The binder covered a surface of TsaE, a tRNA threonylcarbamoyladenosine biosynthesis protein from Candidatus Moranbacteria, made up of an exposed strand, the loops around it and a neighbouring helical patch. All structures here were computed, as was every verdict on whether a change strengthened, weakened or maintained binding; nothing was measured.

Target sequence: MTETHTTQSTEETRALGKTLAGTILPGTLLCLTGELGAGKTTLVQGLLEGLGAERPYVSPTFVIMKQYELFVSSVTGVKRIYHADAYRVGSKDFTEIGFTEWCADRDGLVILEWPERIADILPEKRIDITLTSLSETEREIRIN

Starting minibinder, 64 residues: ISEEEIRRIYRLIKVIILDDEGYFFTFKAVLSPEDLEEFGKMETPEEMKAFMYRKGELLRILKR

This is the structural model for those sequences.
Amino acid sequence: MTETHTTQSTEETRALGKTLAGTILPGTLLCLTGELGAGKTTLVQGLLEGLGAERPYVSPTFVIMKQYELFVSSVTGVKRIYHADAYRVGSKDFTEIGFTEWCADRDGLVILEWPERIADILPEKRIDITLTSLSETEREIRIN
Amino acid sequence: ISEEEIRRIYRLIKVIILDDEGYFFTFKAVLSPEDLEEFGKMETPEEMKAFMYRKGELLRILKR
């Protein structure tokens, strides 16, 4: 089901992420698309917080993937999170570092930034989230 | 001691980085709360590599 949200600030975008965390099922792949600065990482920080992932939430600039183990499963049963960023790499790289295995984890949630960089290996079953800047502070977040 | 209690005392982290030479590395470490705070302040692959050599396992997985 398609949902569209508009946020007016970084704090609202983070809060949306927290809200979404309560509905995300284990075994899900979330693909976040949006221009640099459109709020992908902010939304992810809200998601991680809402799922109960332990800090630090490491910057994606230099970390290709960070795995979070949840000491208490999420309300929907998520036990593990793979936060990955494909900006600097390609599909061959992602396959070789374990992307297929992350997506196959029935207890896991994969949160992927820059999915278009590895489009040819993306599973058809996924949730696509598109972030668009409407202004300096306004964002449109579309969930399909 | 339950698995949840172990995770509270020691924090398991796993990350993958790409360094400036084009190598992918995986880190896996069990960190104290103090170590975890130090790690969270790091901003470069080289800081992370140095830290993990001191505290945990650093494995080179491939060259891109």

In the starting model, binder K14 and I16 made backbone hydrogen bonds to the target strand at Q67, I64 and M65. The binder's second and third helices met the target loop that runs from E54 to V63, while its second strand and C-terminal end lay near target D93, E96 and I97. Each candidate was made from and compared with the template, the best design up to that point.

## Candidate 1: L18K/F24N/G40A

Binder L18, on the first strand, rested against target I64, and F24, on the second, covered target I64, V89, D93 and I97. G40, in the second helix, grazed target P56. The predicted effect was strongly negative. K18 gained a salt bridge to target D93 and a backbone hydrogen bond to F62, and A40 reached target V58, but N24 kept only I97. Stripping nonpolar cover from a largely hydrophobic patch probably outweighed those gains, though no replacement was tested alone.

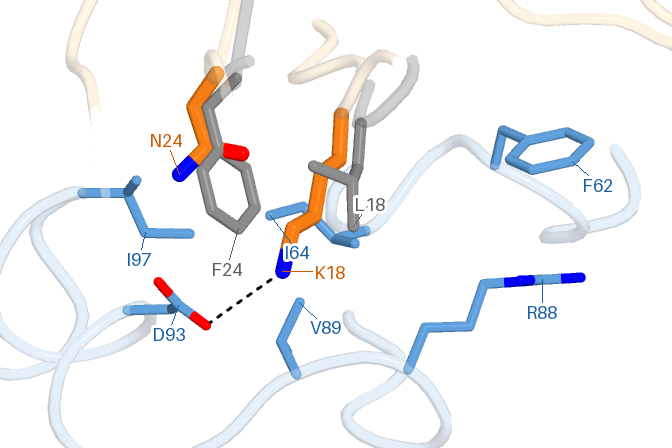
L18K and F24N near target I64, V89, D93 and I97, with old side chains gray, new ones orange and target residues blue. These views use one predicted model apiece and draw its polar contacts as dashes; the text follows the consensus of the predictions, so the two can differ.

## Candidate 2: V15W/R64L

On the binder's first strand, V15 touched target K66, while the terminal R64 formed a salt bridge with target D93 and a hydrogen bond to the R88 backbone. Replacing both had a large negative predicted effect. The binder could not be placed reliably, so crowding by tryptophan and loss of the charge pair were only possible explanations.

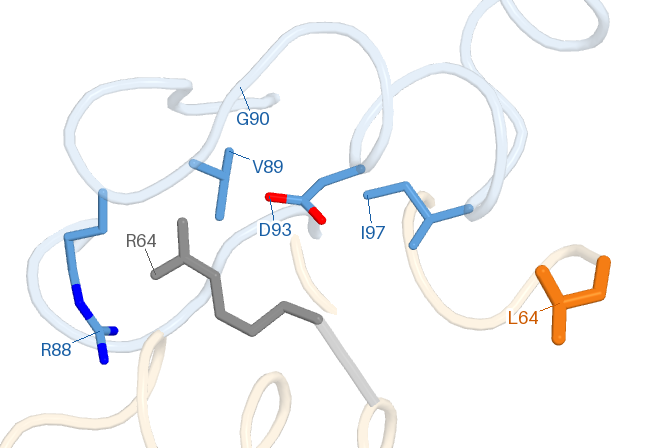
R64L near target R88 and D93, with the variant laid onto the template's pose.

## Candidate 3: V15L/I61P

Binder V15, beside target K66, was replaced along with I61, a third-strand residue in faint contact with target I97. The prediction was sharply negative, and no dependable binding arrangement emerged. Proline lacks a backbone amide hydrogen and may have disrupted the strand, but its effect could not be separated from the leucine's.

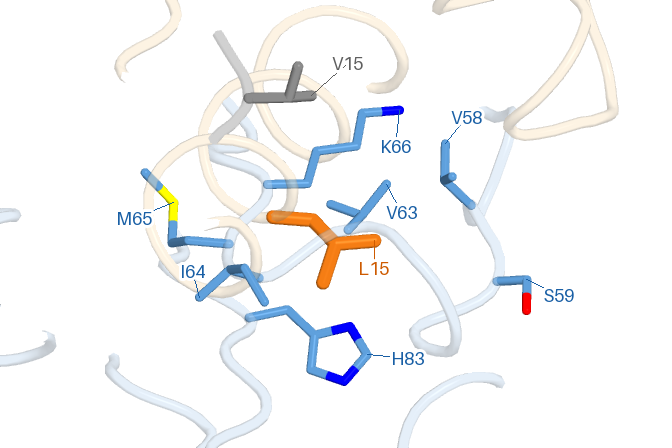
V15L superimposed on the template's pose, near target V63, M65 and K66.

## Candidate 4: L18E/F24V/P45E

Binder L18 and F24 shared the patch around target I64, and P45, in the third helix, leaned on target F62. Together the replacements had a strongly negative predicted effect, and the binder's position became uncertain. Setting carboxylates against nonpolar surfaces while shrinking the aromatic side chain plausibly removed too much hydrophobic contact.

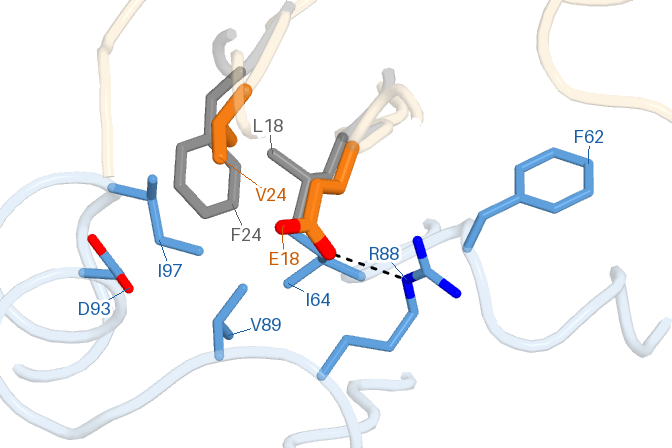
L18E and F24V with target F62, I64, V89, D93 and I97.

## Candidate 5: M42F/M48L

M42 sat in a binder loop without a consistent target partner, and M48, in the third helix, touched target V63. The predicted effect was large and positive, and this candidate became the template.

L48 now lay against target F62, and F42 brushed P60 and F62. Farther away, binder L12 gained a backbone hydrogen bond to target E69, and binder F39 met target K66. Binder V15 and L62 lost their contacts with K66 and E96, and R64 lost its hydrogen bond to R88. The pair may have reseated the binder and extended the strand pairing, although neither replacement could take the credit alone.

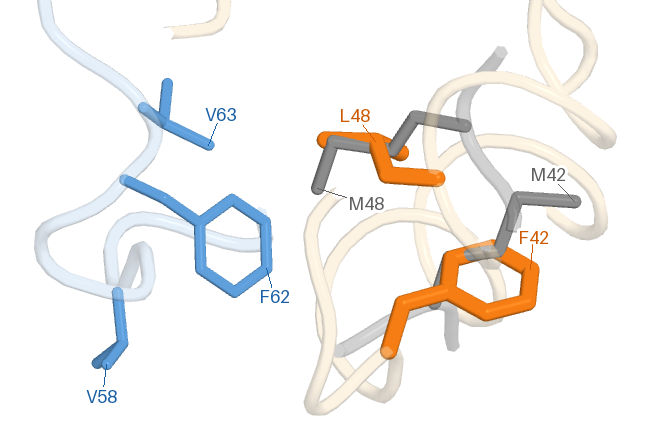
M48L and M42F beside target V58, F62 and V63.

## Candidate 6: L36R/P45V/L48M

In the new template, L36 on the second helix contacted target E54, while P45 and L48 both met target F62. This combination came out negative in the prediction. R36 formed a salt bridge with E54, V45 and M48 retained F62, and M48 added V63. However, binder L12 lost its hydrogen bond to E69 and binder F39 left K66. An exposed charge pair, competing with water, may have been too little compensation.

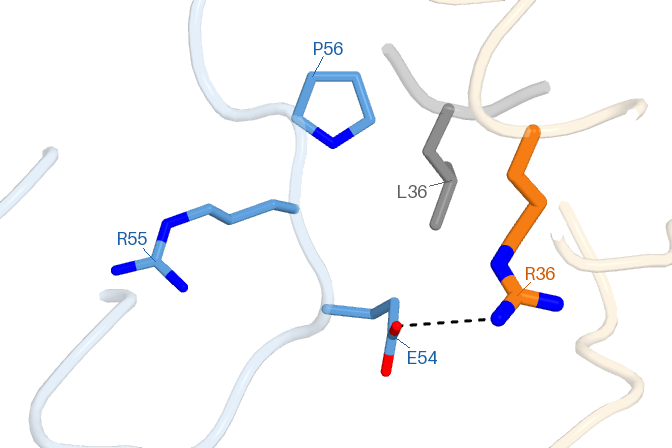
L36R beside target E54, R55 and P56.

## Candidate 7: L36R/F42A

Binder L36 lay against target E54, and the loop residue F42 skimmed target P60 and F62. The predicted effect of replacing them was strongly negative. With no trustworthy model of the complex, contacts could not explain the result.

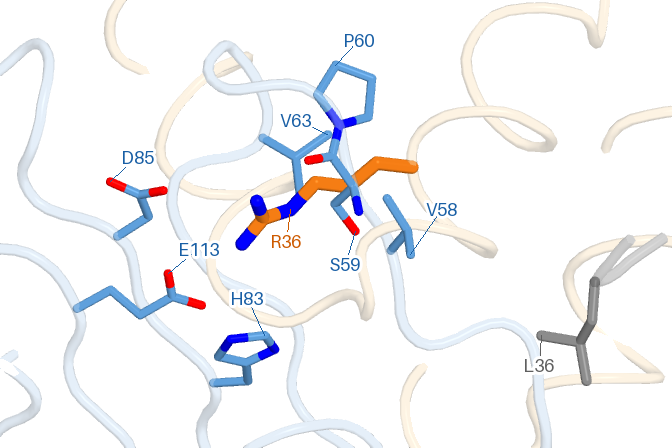
L36R with the variant laid onto the template's pose, showing target V58, S59, P60, V63 and D85.

## Candidate 8: L36R/F39Y

Both replacements fell in the binder's second helix, where L36 touched target E54 and F39 touched target K66. A large negative effect was predicted. R36 again paired with E54, but Y39 kept only marginal contact with K66, and binder L12 lost its hydrogen bond to E69. The helix may have sat less well with both changes, despite added first-strand contacts from V15 and I17.

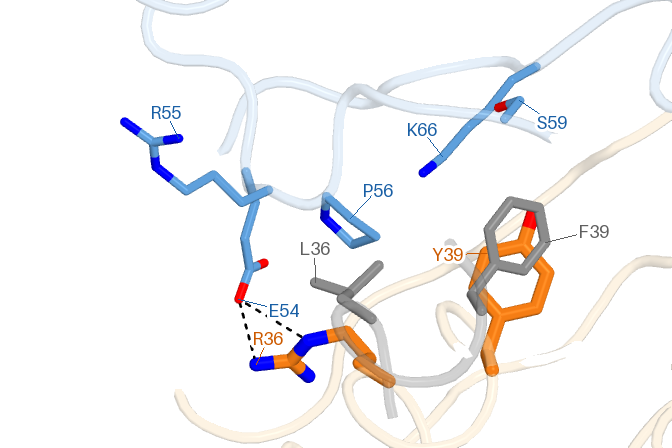
L36R and F39Y near target E54, P56 and K66.

## Candidate 9: F39Y/L48M

Here binder F39, against target K66, was replaced together with L48, against target F62. The predicted effect was neutral, and the template was retained. Y39 shifted to target P56 and V58, and M48 spanned F62 and V63. These contacts may have offset the loss of the hydrogen bond between binder L12 and target E69.

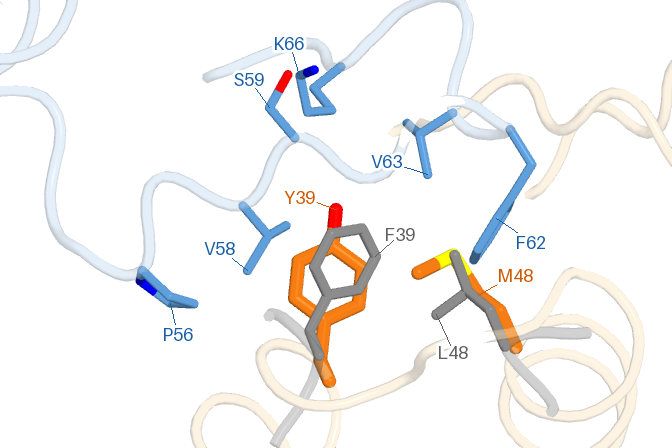
F39Y and L48M among target P56, V58, F62, V63 and K66.

## Candidate 10: E4D/R7L/R8E

In the binder's first helix, R7 and R8 rested on target F71, which E4 only just reached. The replacements had a negative predicted effect. All three positions kept similar contact with F71, while binder L12 lost its hydrogen bond to E69 and L62 gained target E96. These shifts explained little; removing two arginines and adding an acid may have upset the helix's charge balance.

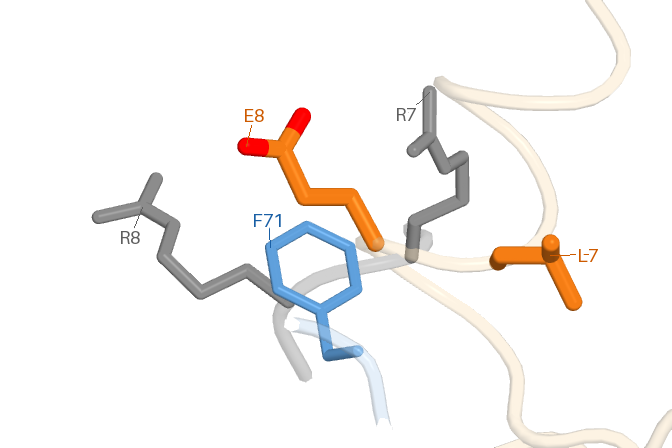
R7L and R8E next to target F71.

## Candidate 11: L48P/R64P

Prolines replaced binder L48, which contacted target F62, and R64, which formed a salt bridge with target D93. The effect was predicted to be strongly negative. Each proline still touched the same partner, but the salt bridge disappeared, as did the contact between binder F39 and target K66. Strain from proline in the third helix and the missing charge were both plausible causes.

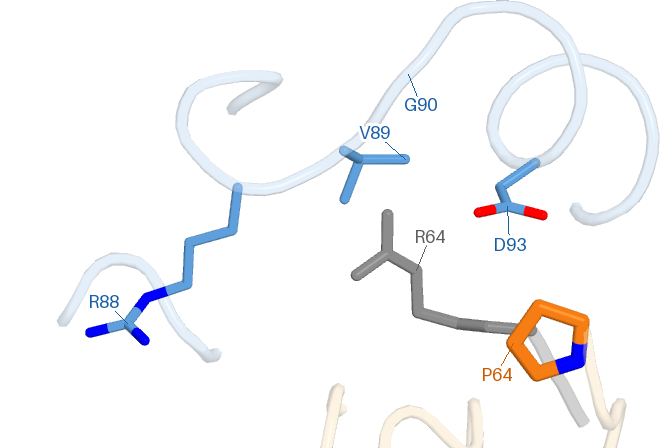
R64P near target R88, V89, G90 and D93.

## Candidate 12: P45V/L48M

Binder P45 and L48 both met target F62 from the third helix. Replacing them left predicted binding essentially unchanged, so the template stayed. V45 held F62, and M48 reached P60, F62 and V63, suggesting that this site accepted several nonpolar shapes. Candidate 6 differed only by L36R, which pointed to the arginine as the liability in that sequence.

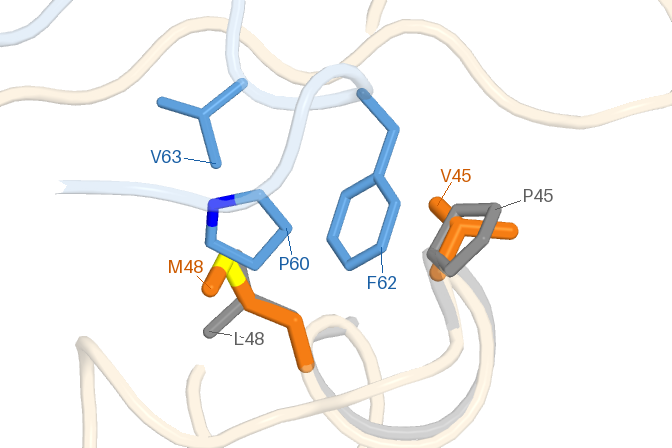
L48M and P45V with target P60, F62 and V63.

## Candidate 13: L36R/F42V

Binder L36, next to target E54, became arginine, and F42, at the edge of target P60 and F62, became valine. The predicted effect was heavily negative. As with candidate 7, the binder found no reliable placement, leaving the structural cause unresolved.

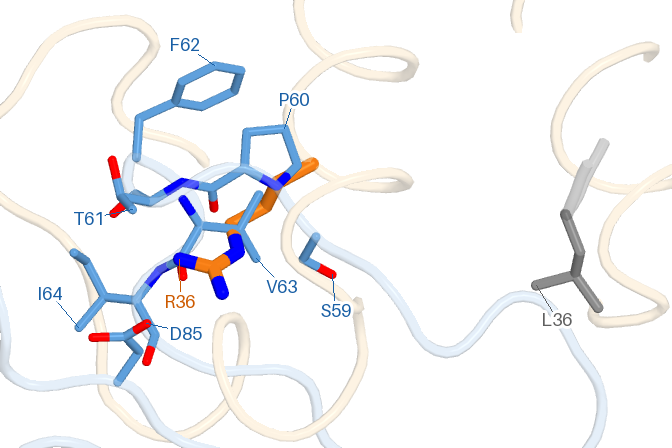
L36R superimposed on the template's pose, with target S59, P60, T61, F62 and V63.

## Candidate 14: I9G/L36R/F42A

I9, in the loop before the binder's first strand, had no stable target contact. L36 touched target E54, and F42 lightly met target P60 and F62. The predicted effect was positive, and all three replacements entered the template.

R36 hydrogen-bonded to the backbone of target R55, A42 remained in light contact with P60 and F62, and binder L12 lost its hydrogen bond to E69. Only I9G distinguished this sequence from candidate 7, so glycine made the difference in this background despite having no steady target partner. Its backbone freedom may have eased the turn between helix and strand.

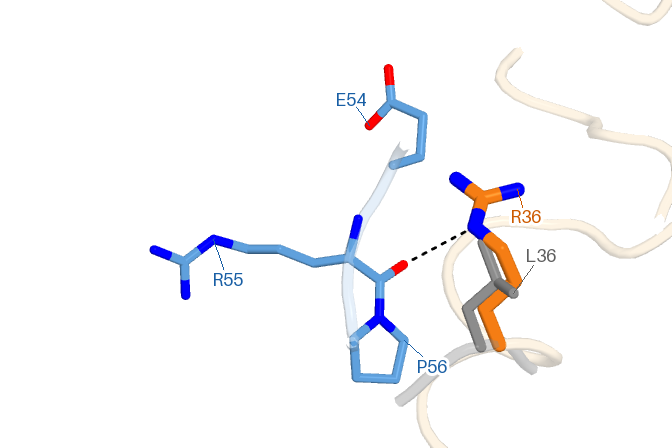
L36R alongside target E54, R55 and P56.

## Candidate 15: I16T/I17H

On the binder's first strand, I16 made backbone hydrogen bonds to target I64 and M65 and nestled among M65, I97 and W102. Its neighbour I17 grazed target F62. The pair of replacements proved strongly negative in the prediction. T16 kept the M65 hydrogen bond and the I97 contact but lost the rest, H17 made only glancing contacts, and binder L18 lost a backbone hydrogen bond to F62. More polar side chains here probably weakened both hydrophobic burial and strand pairing.

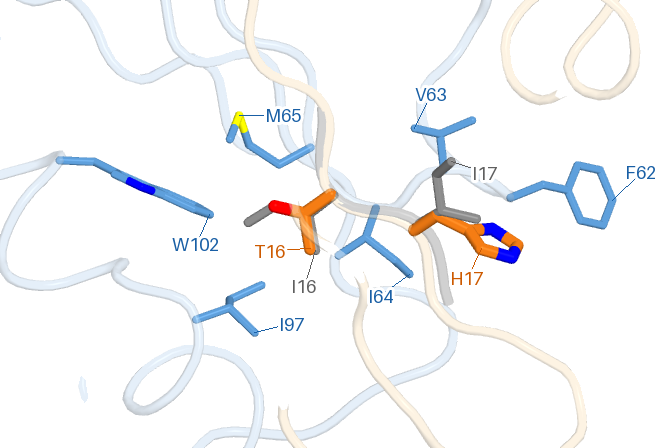
I16T and I17H with target F62, I64, M65, I97 and W102.

## Candidate 16: L12F/L62R

Binder L12, on the first strand, lay against target E69, and L62, on the third, against target I97. No appreciable effect was predicted, and neither replacement was kept. F12 stayed on E69, R62 moved to target E96, and binder R60 lost its hydrogen bond to the I97 backbone. Both sites seemed to have room for a larger side chain.

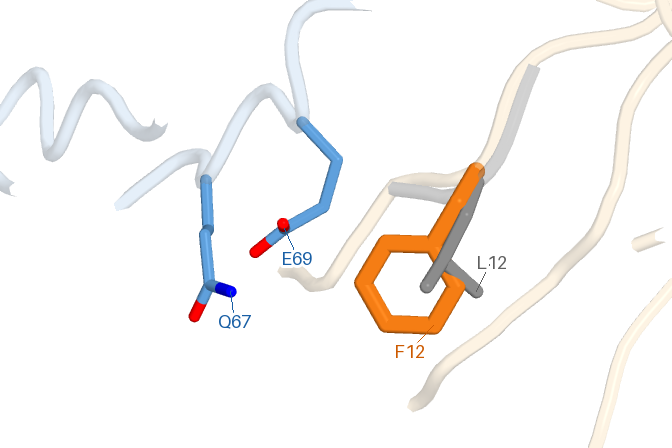
L12F beside target Q67 and E69.

## The final design and the target's preferences

Candidate 14 was the best design overall, with a large positive predicted effect relative to the start. It carried I9G/L36R/M42A/M48L.

Final sequence: ISEEEIRRGYRLIKVIILDDEGYFFTFKAVLSPEDREEFGKAETPEELKAFMYRKGELLRILKR

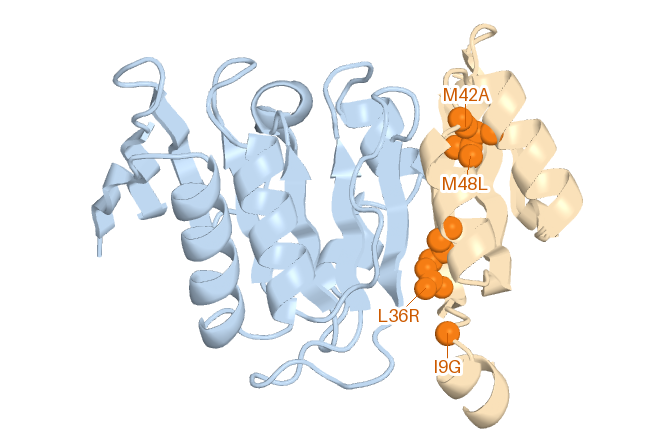
The whole final complex, with the target pale blue, the binder pale orange and side chains that differ from the start shown as orange spheres.

The predictions favored a binder strand paired with the target through the backbones of K14, I16 and L18. They also favored hydrophobic side chains around it: I16 against target M65, I97 and W102, and L18 and aromatic F24 over target I64. Target F62 suited nonpolar partners, either proline or valine at binder position 45 and leucine or methionine at 48. Binder F39 covered target K66, and binder R11 and R64 supplied positive charges opposite target E54 and D93, although R11 was never varied.

Arginine at binder position 36 was favored only alongside G9 and A42, so those three are best carried together. The predictions disfavored combinations that made binder positions 16, 18 or 24 polar or smaller, removed R64, made the first helix more acidic, or put proline at 48 or 61.